# Reading a minibinder interface, swap by swap

The target is a YkgJ family cysteine cluster protein, or possibly one domain of it, from an unclassified Candidatus Bathyarchaeota archaeon. The binder is an 81-residue helical miniprotein.

Target: MNEAVAVITFDPKNGTPKDLKLTTNLRFKCKRCAALCCKLGGPPLTRKDVEQIKKAGYRVNDFLEPINRNVKVLPQTCGTLKTRADGSCIFLQSDNEQKQFTCSIYDFRPALCRLYPFSFEKQGSNSIALKIIPCCMGLNNPEGEQLTEHFVASRLLEPLMEAMQML

Starting design: NREERLYRRFLRLVRKYPNVEEALEEIERRGLLTLAEMMEIYEEIYDELIKTPEMPALRRFLRRFVFGPGADDRYYYRRNQ

The two are predicted to dock like this:
Amino acid sequence: MNEAVAVITFDPKNGTPKDLKLTTNLRFKCKRCAALCCKLGGPPLTRKDVEQIKKAGYRVNDFLEPINRNVKVLPQTCGTLKTRADGSCIFLQSDNEQKQFTCSIYDFRPALCRLYPFSFEKQGSNSIALKIIPCCMGLNNPEGEQLTEHFVASRLLEPLMEAMQML
Amino acid sequence: NREERLYRRFLRLVRKYPNVEEALEEIERRGLLTLAEMMEIYEEIYDELIKTPEMPALRRFLRRFVFGPGADDRYYYRRNQ
Repeated sequence: MNEAVAVITFDPKNGTPKDLKLTTNLRFKCKRCAALCCKLGGPPLTRKDVEQIKKAGYRVNDFLEPINRNVKVLPQTCGTLKTRADGSCIFLQSDNEQKQFTCSIYDFRPALCRLYPFSFEKQGSNSIALKIIPCCMGLNNPEGEQLTEHFVASRLLEPLMEAMQML
Repeated sequence: NREERLYRRFLRLVRKYPNVEEALEEIERRGLLTLAEMMEIYEEIYDELIKTPEMPALRRFLRRFVFGPGADDRYYYRRNQ
């Protein structure tokens, strides 16, 4: 069971953030190691994600796997980012000996990748819990930024609200 | 090493159940392995290029926690068939 590190309450009339409560104290800074986040394959994509990857110079047919099934939990997704036969995201780059991994579109990452290692879960009719995915090397990084209300608002809220549009 | 021992433990647990999917659900329900341990096991399979039938099921299971319950179509695929 994963405990929430933050709970965000949204205004039911317009969907804007109304309240944010921190429940855990930690530091975070992405090390760009691509250790686990890209090895699990590509995420569901928003419409904005697709447009941003296109603007980065990629053709839709080269990166998007359309949804062929009923996706009731994420009905607004455009599909998923393509996954290689080994299970990794198509944008995961590794050297010949798999000693170093990077994301070739790091600056254009989908909303769910920008949110990683934070995930979200609907907690009530207007509340979202942010949770921690373990094993990310960026968690508790001493050079990292303190998880404050400012950190959440400036770094996580935008990708969170984008990802929520897929609900 | 640690990842290798976890992988062997994972295999022993999986073989106690009729299939990988049921094993993963029971592992989660009973807390037989933590989410962190399961992610370490997946990384071991990935980094060692182990071609195992458990890898796709484990990947689909873990994606639920990383990208949310709808990120893997398992919940909605074939329910109406």

None of these binders has been made or tested, so all structures and binding effects are computed predictions.

The binder docks mainly through its third and fourth helices. The third meets target Leu36, Lys39 and Pro134, while the fourth lies along target Leu40 to Pro44 and reaches Leu112, Tyr116 and Ile133. The following loop and fifth helix touch target Pro44, Val71 and Val73.

Each mutant is built on the working design, the best so far, and compared with it. Swaps always refer to the binder.

## 1. Ala36Val and Phe67Asn

For binding to the target, Ala36Val with Phe67Asn is predicted to be very harmful. In the working design, Ala36 in the third helix rests against target Pro134, and Phe67 in the fourth covers target Pro43, Pro44 and Leu112. The mutant has no reliable docking arrangement. Small, polar asparagine may suit that nonpolar patch poorly, although valine could also crowd the proline.

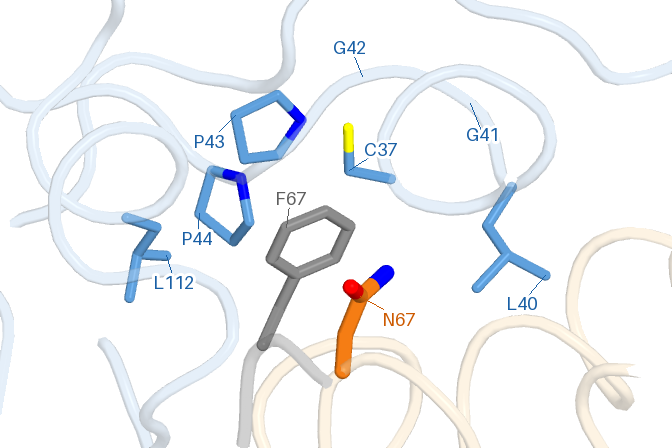
Phe67Asn on the earlier pose near target Pro43, Pro44 and Leu112, with the old side chain gray, the new one orange and target residues blue. In every panel, a dashed line is a polar contact in that particular model; the discussion ignores those that don't recur across predictions.

## 2. Phe67Ile and Asp73Gln

Predicted binding after Phe67Ile and Asp73Gln deteriorates sharply, and the binder's position becomes uncertain. Asp73, in the loop, only grazes target Val71, so suspicion falls on position 67. Isoleucine is hydrophobic, but its short, branched shape may not replace a flat ring.

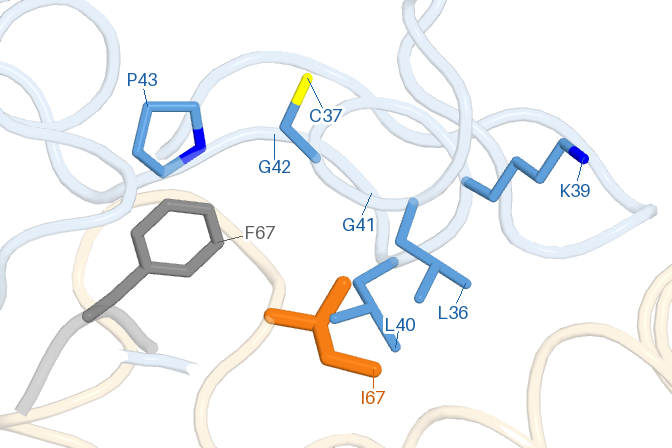
Phe67Ile on the earlier pose, beside target Leu40, Gly41, Gly42 and Pro43.

## 3. Leu35His and Arg59Met

Leu35His with Arg59Met is expected to weaken binding greatly. Leu35 in the third helix ordinarily leans on target Pro134, and Arg59 in the fourth on target Leu40 and Gly87. One swap adds polarity to a nonpolar contact and the other removes a charge. With no dependable model of the complex, we cannot separate their effects.

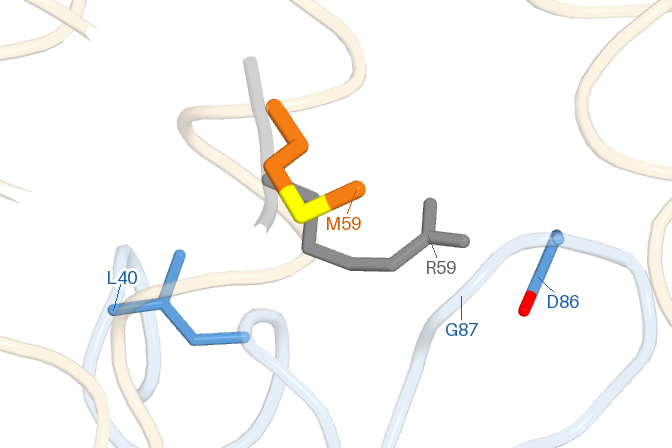
Arg59Met with target Leu40, Asp86 and Gly87.

## 4. Leu62Pro and Ala71Gly

With Leu62Pro and Ala71Gly, the modelled hold on the target loosens drastically, leaving no convincing placement. Leu62 normally touches target Leu40, and Ala71 in the loop touches target Pro44. Proline lacks the backbone NH that a helix needs and probably distorts the fourth helix, while glycine gives up alanine's methyl group.

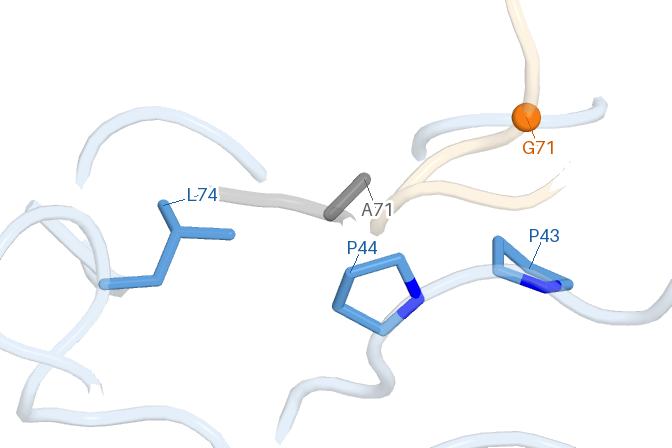
Ala71Gly on the earlier pose, near target Pro43, Pro44 and Leu74.

## 5. Arg59Phe and Phe65Leu

In terms of predicted binding, Arg59Phe with Phe65Leu is a step backward from the working design. Phe59 keeps arginine's contacts with target Leu40 and Gly87 and adds Gly41. Leu65, in the fourth helix, skims target Ser119 and Ile133 as phenylalanine did.

The binder shifts, however. Its Arg63 stops packing against target Leu40, and its Phe67 trades target Leu112 for Gly42. A local gain seems to be outweighed by losses nearby.

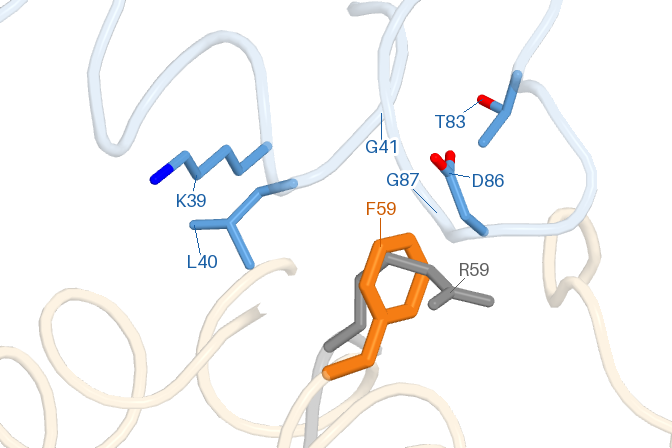
Arg59Phe among target Leu40, Gly41, Asp86 and Gly87.

## 6. Tyr42Gln and Val66Glu

For binding, Tyr42Gln with Val66Glu is computed to be severely harmful, and no clear docking emerges. Tyr42 in the third helix lies against target Lys39 and Leu40 and hydrogen-bonds to the Lys39 backbone. Val66 in the fourth sits on target Tyr116 and Ile133. Losing the ring or putting a charge on that hydrophobic surface could each explain the result.

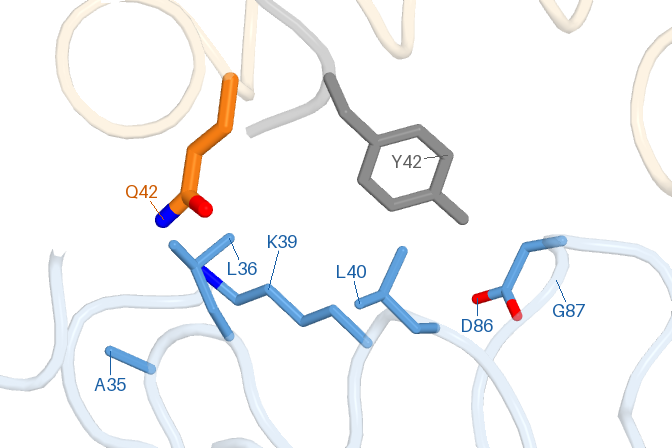
Tyr42Gln on the earlier pose, near target Leu36, Lys39 and Leu40.

## 7. Arg63Gln and Phe67Met

Modelled binding after Arg63Gln and Phe67Met deteriorates steeply, with no trustworthy pose. In the working design, Arg63 in the fourth helix hydrogen-bonds to the backbone of target Leu40, Gly41 and Gly42. Glutamine is shorter and neutral, so it probably cannot span that stretch. Flexible methionine may also cover the target's prolines less well than a ring.

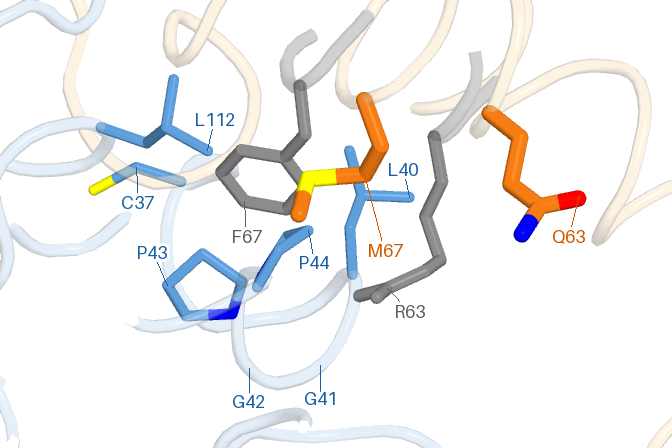
Arg63Gln and Phe67Met on the earlier pose, along target Leu40 to Pro44 and Leu112.

## 8. Ala36Gly and Phe65Trp

Ala36Gly with Phe65Trp is expected to weaken binding. Where alanine rests on target Pro134, glycine only brushes Pro134 and Cys135. Tryptophan reaches target Asn2, but touches it, Ser119 and Ile133 only lightly. The added bulk apparently does not make up for the lost methyl group.

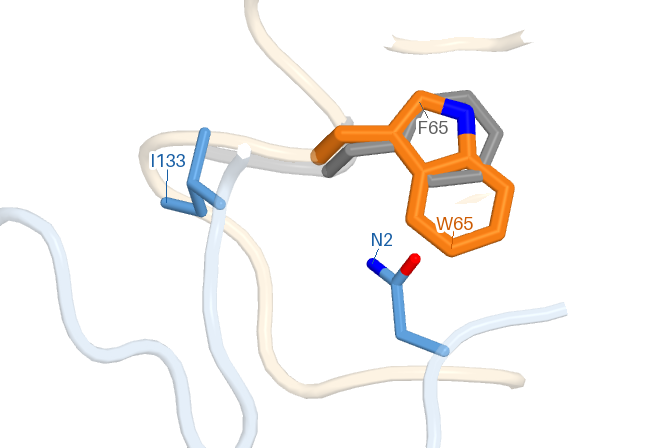
Phe65Trp with target Asn2 and Ile133.

## 9. Tyr46Arg and Phe67Leu

With Tyr46Arg and Phe67Leu, the predicted hold loosens greatly and the docking is unresolved. Tyr46 in the third helix normally contacts target Lys39 and Ser88 and hydrogen-bonds to Asp86. Arginine might pair with that aspartate, but it also brings positive charge near the lysine. Leucine, for its part, removes the ring that covers target Pro43, Pro44 and Leu112.

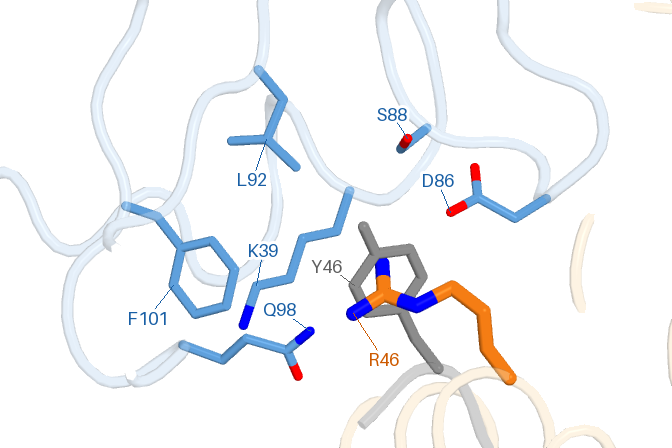
Tyr46Arg near target Lys39, Asp86 and Ser88.

## 10. Arg59Glu and Phe65Arg

In terms of computed binding, Arg59Glu with Phe65Arg is a long step backward, and the binder finds no settled position. Glutamate reverses the charge beside target Leu40 and Gly87, where nearby Asp86 could repel it. Arginine introduces a charge near hydrophobic target Ile133. Either could be costly.

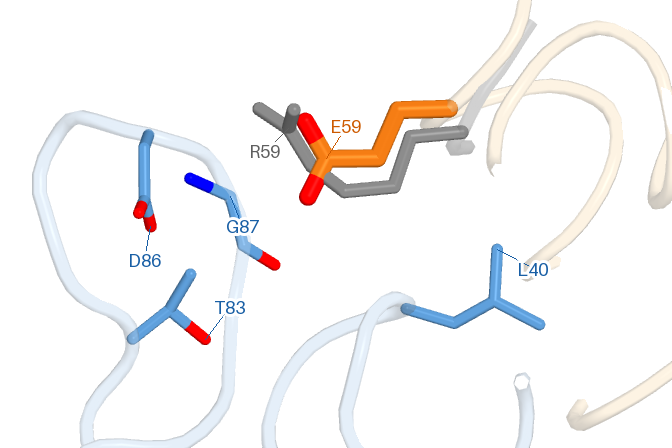
Arg59Glu on the earlier pose, with target Leu40, Thr83, Asp86 and Gly87.

## 11. Phe65His and Ala71Asp

For binding, Phe65His with Ala71Asp is predicted to be harmful. Histidine remains in glancing contact with target Ser119 and Ile133. Aspartate gives up alanine's contact with target Pro44 and only just reaches Lys72, which looks like a poor exchange.

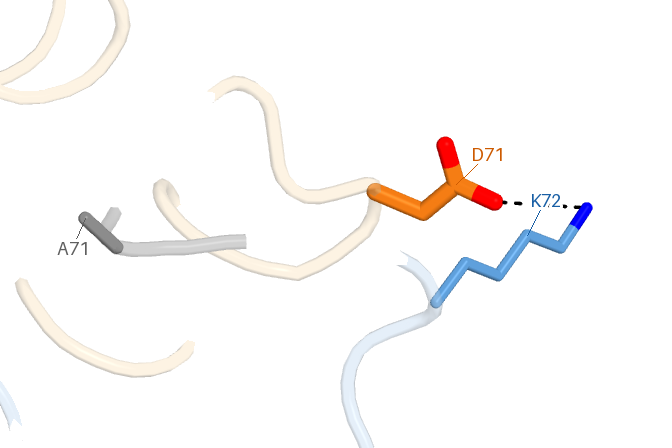
Ala71Asp near target Lys72, with the old binder laid onto the new pose.

## 12. Phe65Val and Arg74Pro

Predicted binding after Phe65Val and Arg74Pro improves. Valine, like phenylalanine, scarcely meets target Ser119 and Ile133. In the loop, Arg74 has no lasting partner, whereas Pro74 nestles against target Ile67 and forms a backbone-to-backbone hydrogen bond with Gln76. The pose shifts, and binder Tyr75 now lies on target Ile67, Val73 and Leu74.

Proline restricts backbone motion and may set the loop in a shape that fits, although its effect is not isolated. This mutant becomes the working design, carrying both swaps forward.

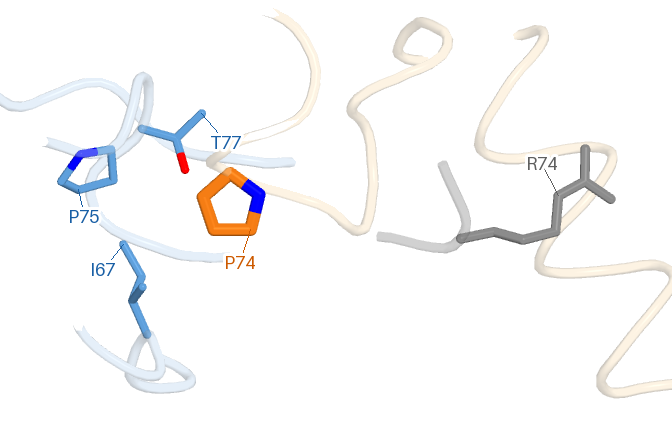
Arg74Pro near target Ile67, Pro75 and Thr77, with the old binder laid onto the new pose.

## 13. Leu62Ile and Val65Tyr

Leu62Ile with Val65Tyr is expected to improve binding. Isoleucine preserves the contact with target Leu40. Tyr65 goes beyond valine's faint contacts: it packs against target Met1, and its backbone hydrogen-bonds to target Ser119.

These new contacts plausibly explain the gain, though isoleucine may contribute. Size alone is an unlikely reason, since tryptophan makes only light contact here in mutant 8. Both swaps join the working design.

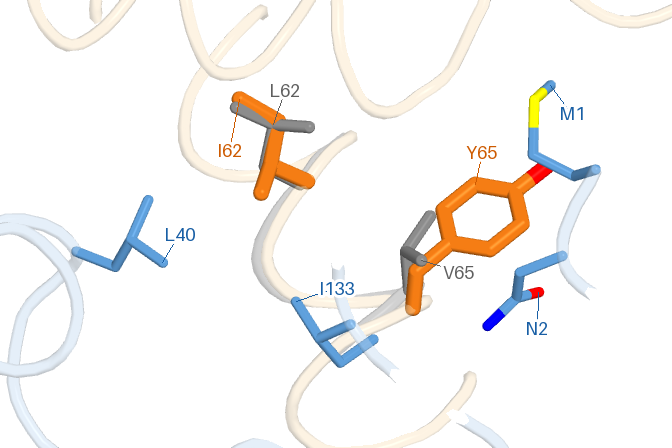
Leu62Ile and Val65Tyr with target Met1, Asn2, Leu40 and Ile133.

## 14. Asp47Gly and Arg59Tyr

With Asp47Gly and Arg59Tyr, the modelled hold loosens greatly. Glycine removes the third helix's Asp47 salt bridge to target Lys39. Tyr59 keeps the packing on target Leu40 and Gly87 and adds hydrogen bonds to their backbones.

As the pose shifts, binder Leu49, Ala71 and Tyr75 gain packing on target Asp86, Pro44 and Thr83, respectively. But binder Tyr46 loses its packing on target Asp86, binder Arg63 its packing on target Leu40, and binder Pro74 its bond to target Gln76. The new contacts apparently cannot replace the old, and neither swap is kept.

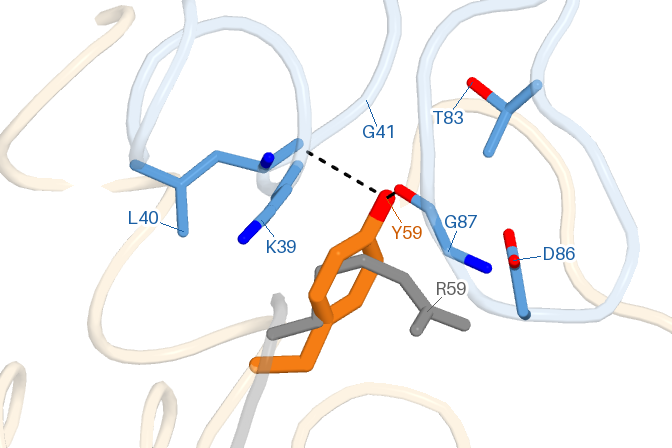
Arg59Tyr among target Lys39, Leu40, Asp86 and Gly87.

## 15. Ala71Ser and Pro74Ala

In terms of predicted binding, Ala71Ser with Pro74Ala is a large step backward from the working design. Position 71 changes little: alanine now only grazes target Pro44 and Thr80, and serine still grazes Pro44. Ala74, however, loses proline's contacts with target Ile67 and Gln76. Binder Tyr75 also lets go of target Ile67, Val73 and the Asn68 backbone, supporting the idea that proline organizes the loop.

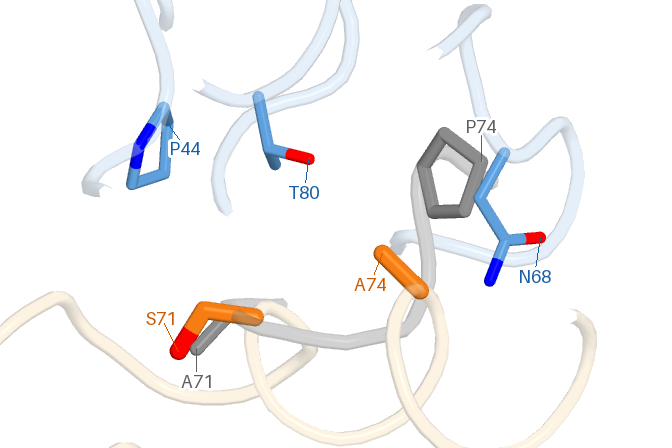
Ala71Ser and Pro74Ala near target Pro44, Asn68 and Thr80, with the old binder laid onto the new pose.

## What this target wants

The best design is mutant 13, which differs from the start by Leu62Ile, Phe65Tyr and Arg74Pro. It is predicted to bind far better than the start, with a confidently modelled interface.

Final design: NREERLYRRFLRLVRKYPNVEEALEEIERRGLLTLAEMMEIYEEIYDELIKTPEMPALRRFIRRYVFGPGADDPYYYRRNQ

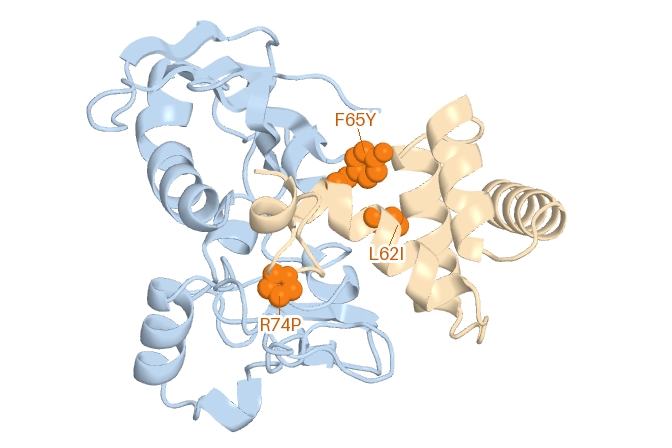
The final complex, with the target pale blue, the binder pale orange and side chains that differ from the start as orange spheres.

Because the swaps come in pairs, each preference is an inference. The predictions favor nonpolar binder side chains over the target's hydrophobic surfaces: Leu35, Ala36 and Met39 around target Pro134, Ile62 on target Leu40, and Val66 on target Tyr116 and Ile133. Phenylalanine is favored at binder position 67, since no mutant replacing it docks convincingly.

Around target Lys39 to Gly42 and Asp86 to Ser88, they favor keeping the binder's Tyr42 and Tyr46 rings, its acidic Asp47, and its long, basic Arg59 and Arg63. At the edges, they favor binder Tyr65 against target Met1, and Pro74 in the loop, where binder Tyr75, Tyr77 and Arg78 extend the interface across the target's Ile67 to Gln76 segment.

The predictions argue against charges on hydrophobic patches, proline within the fourth helix, glycine in place of a contacting side chain, and new contacts gained at the expense of the central ones around target Lys39 and Leu40.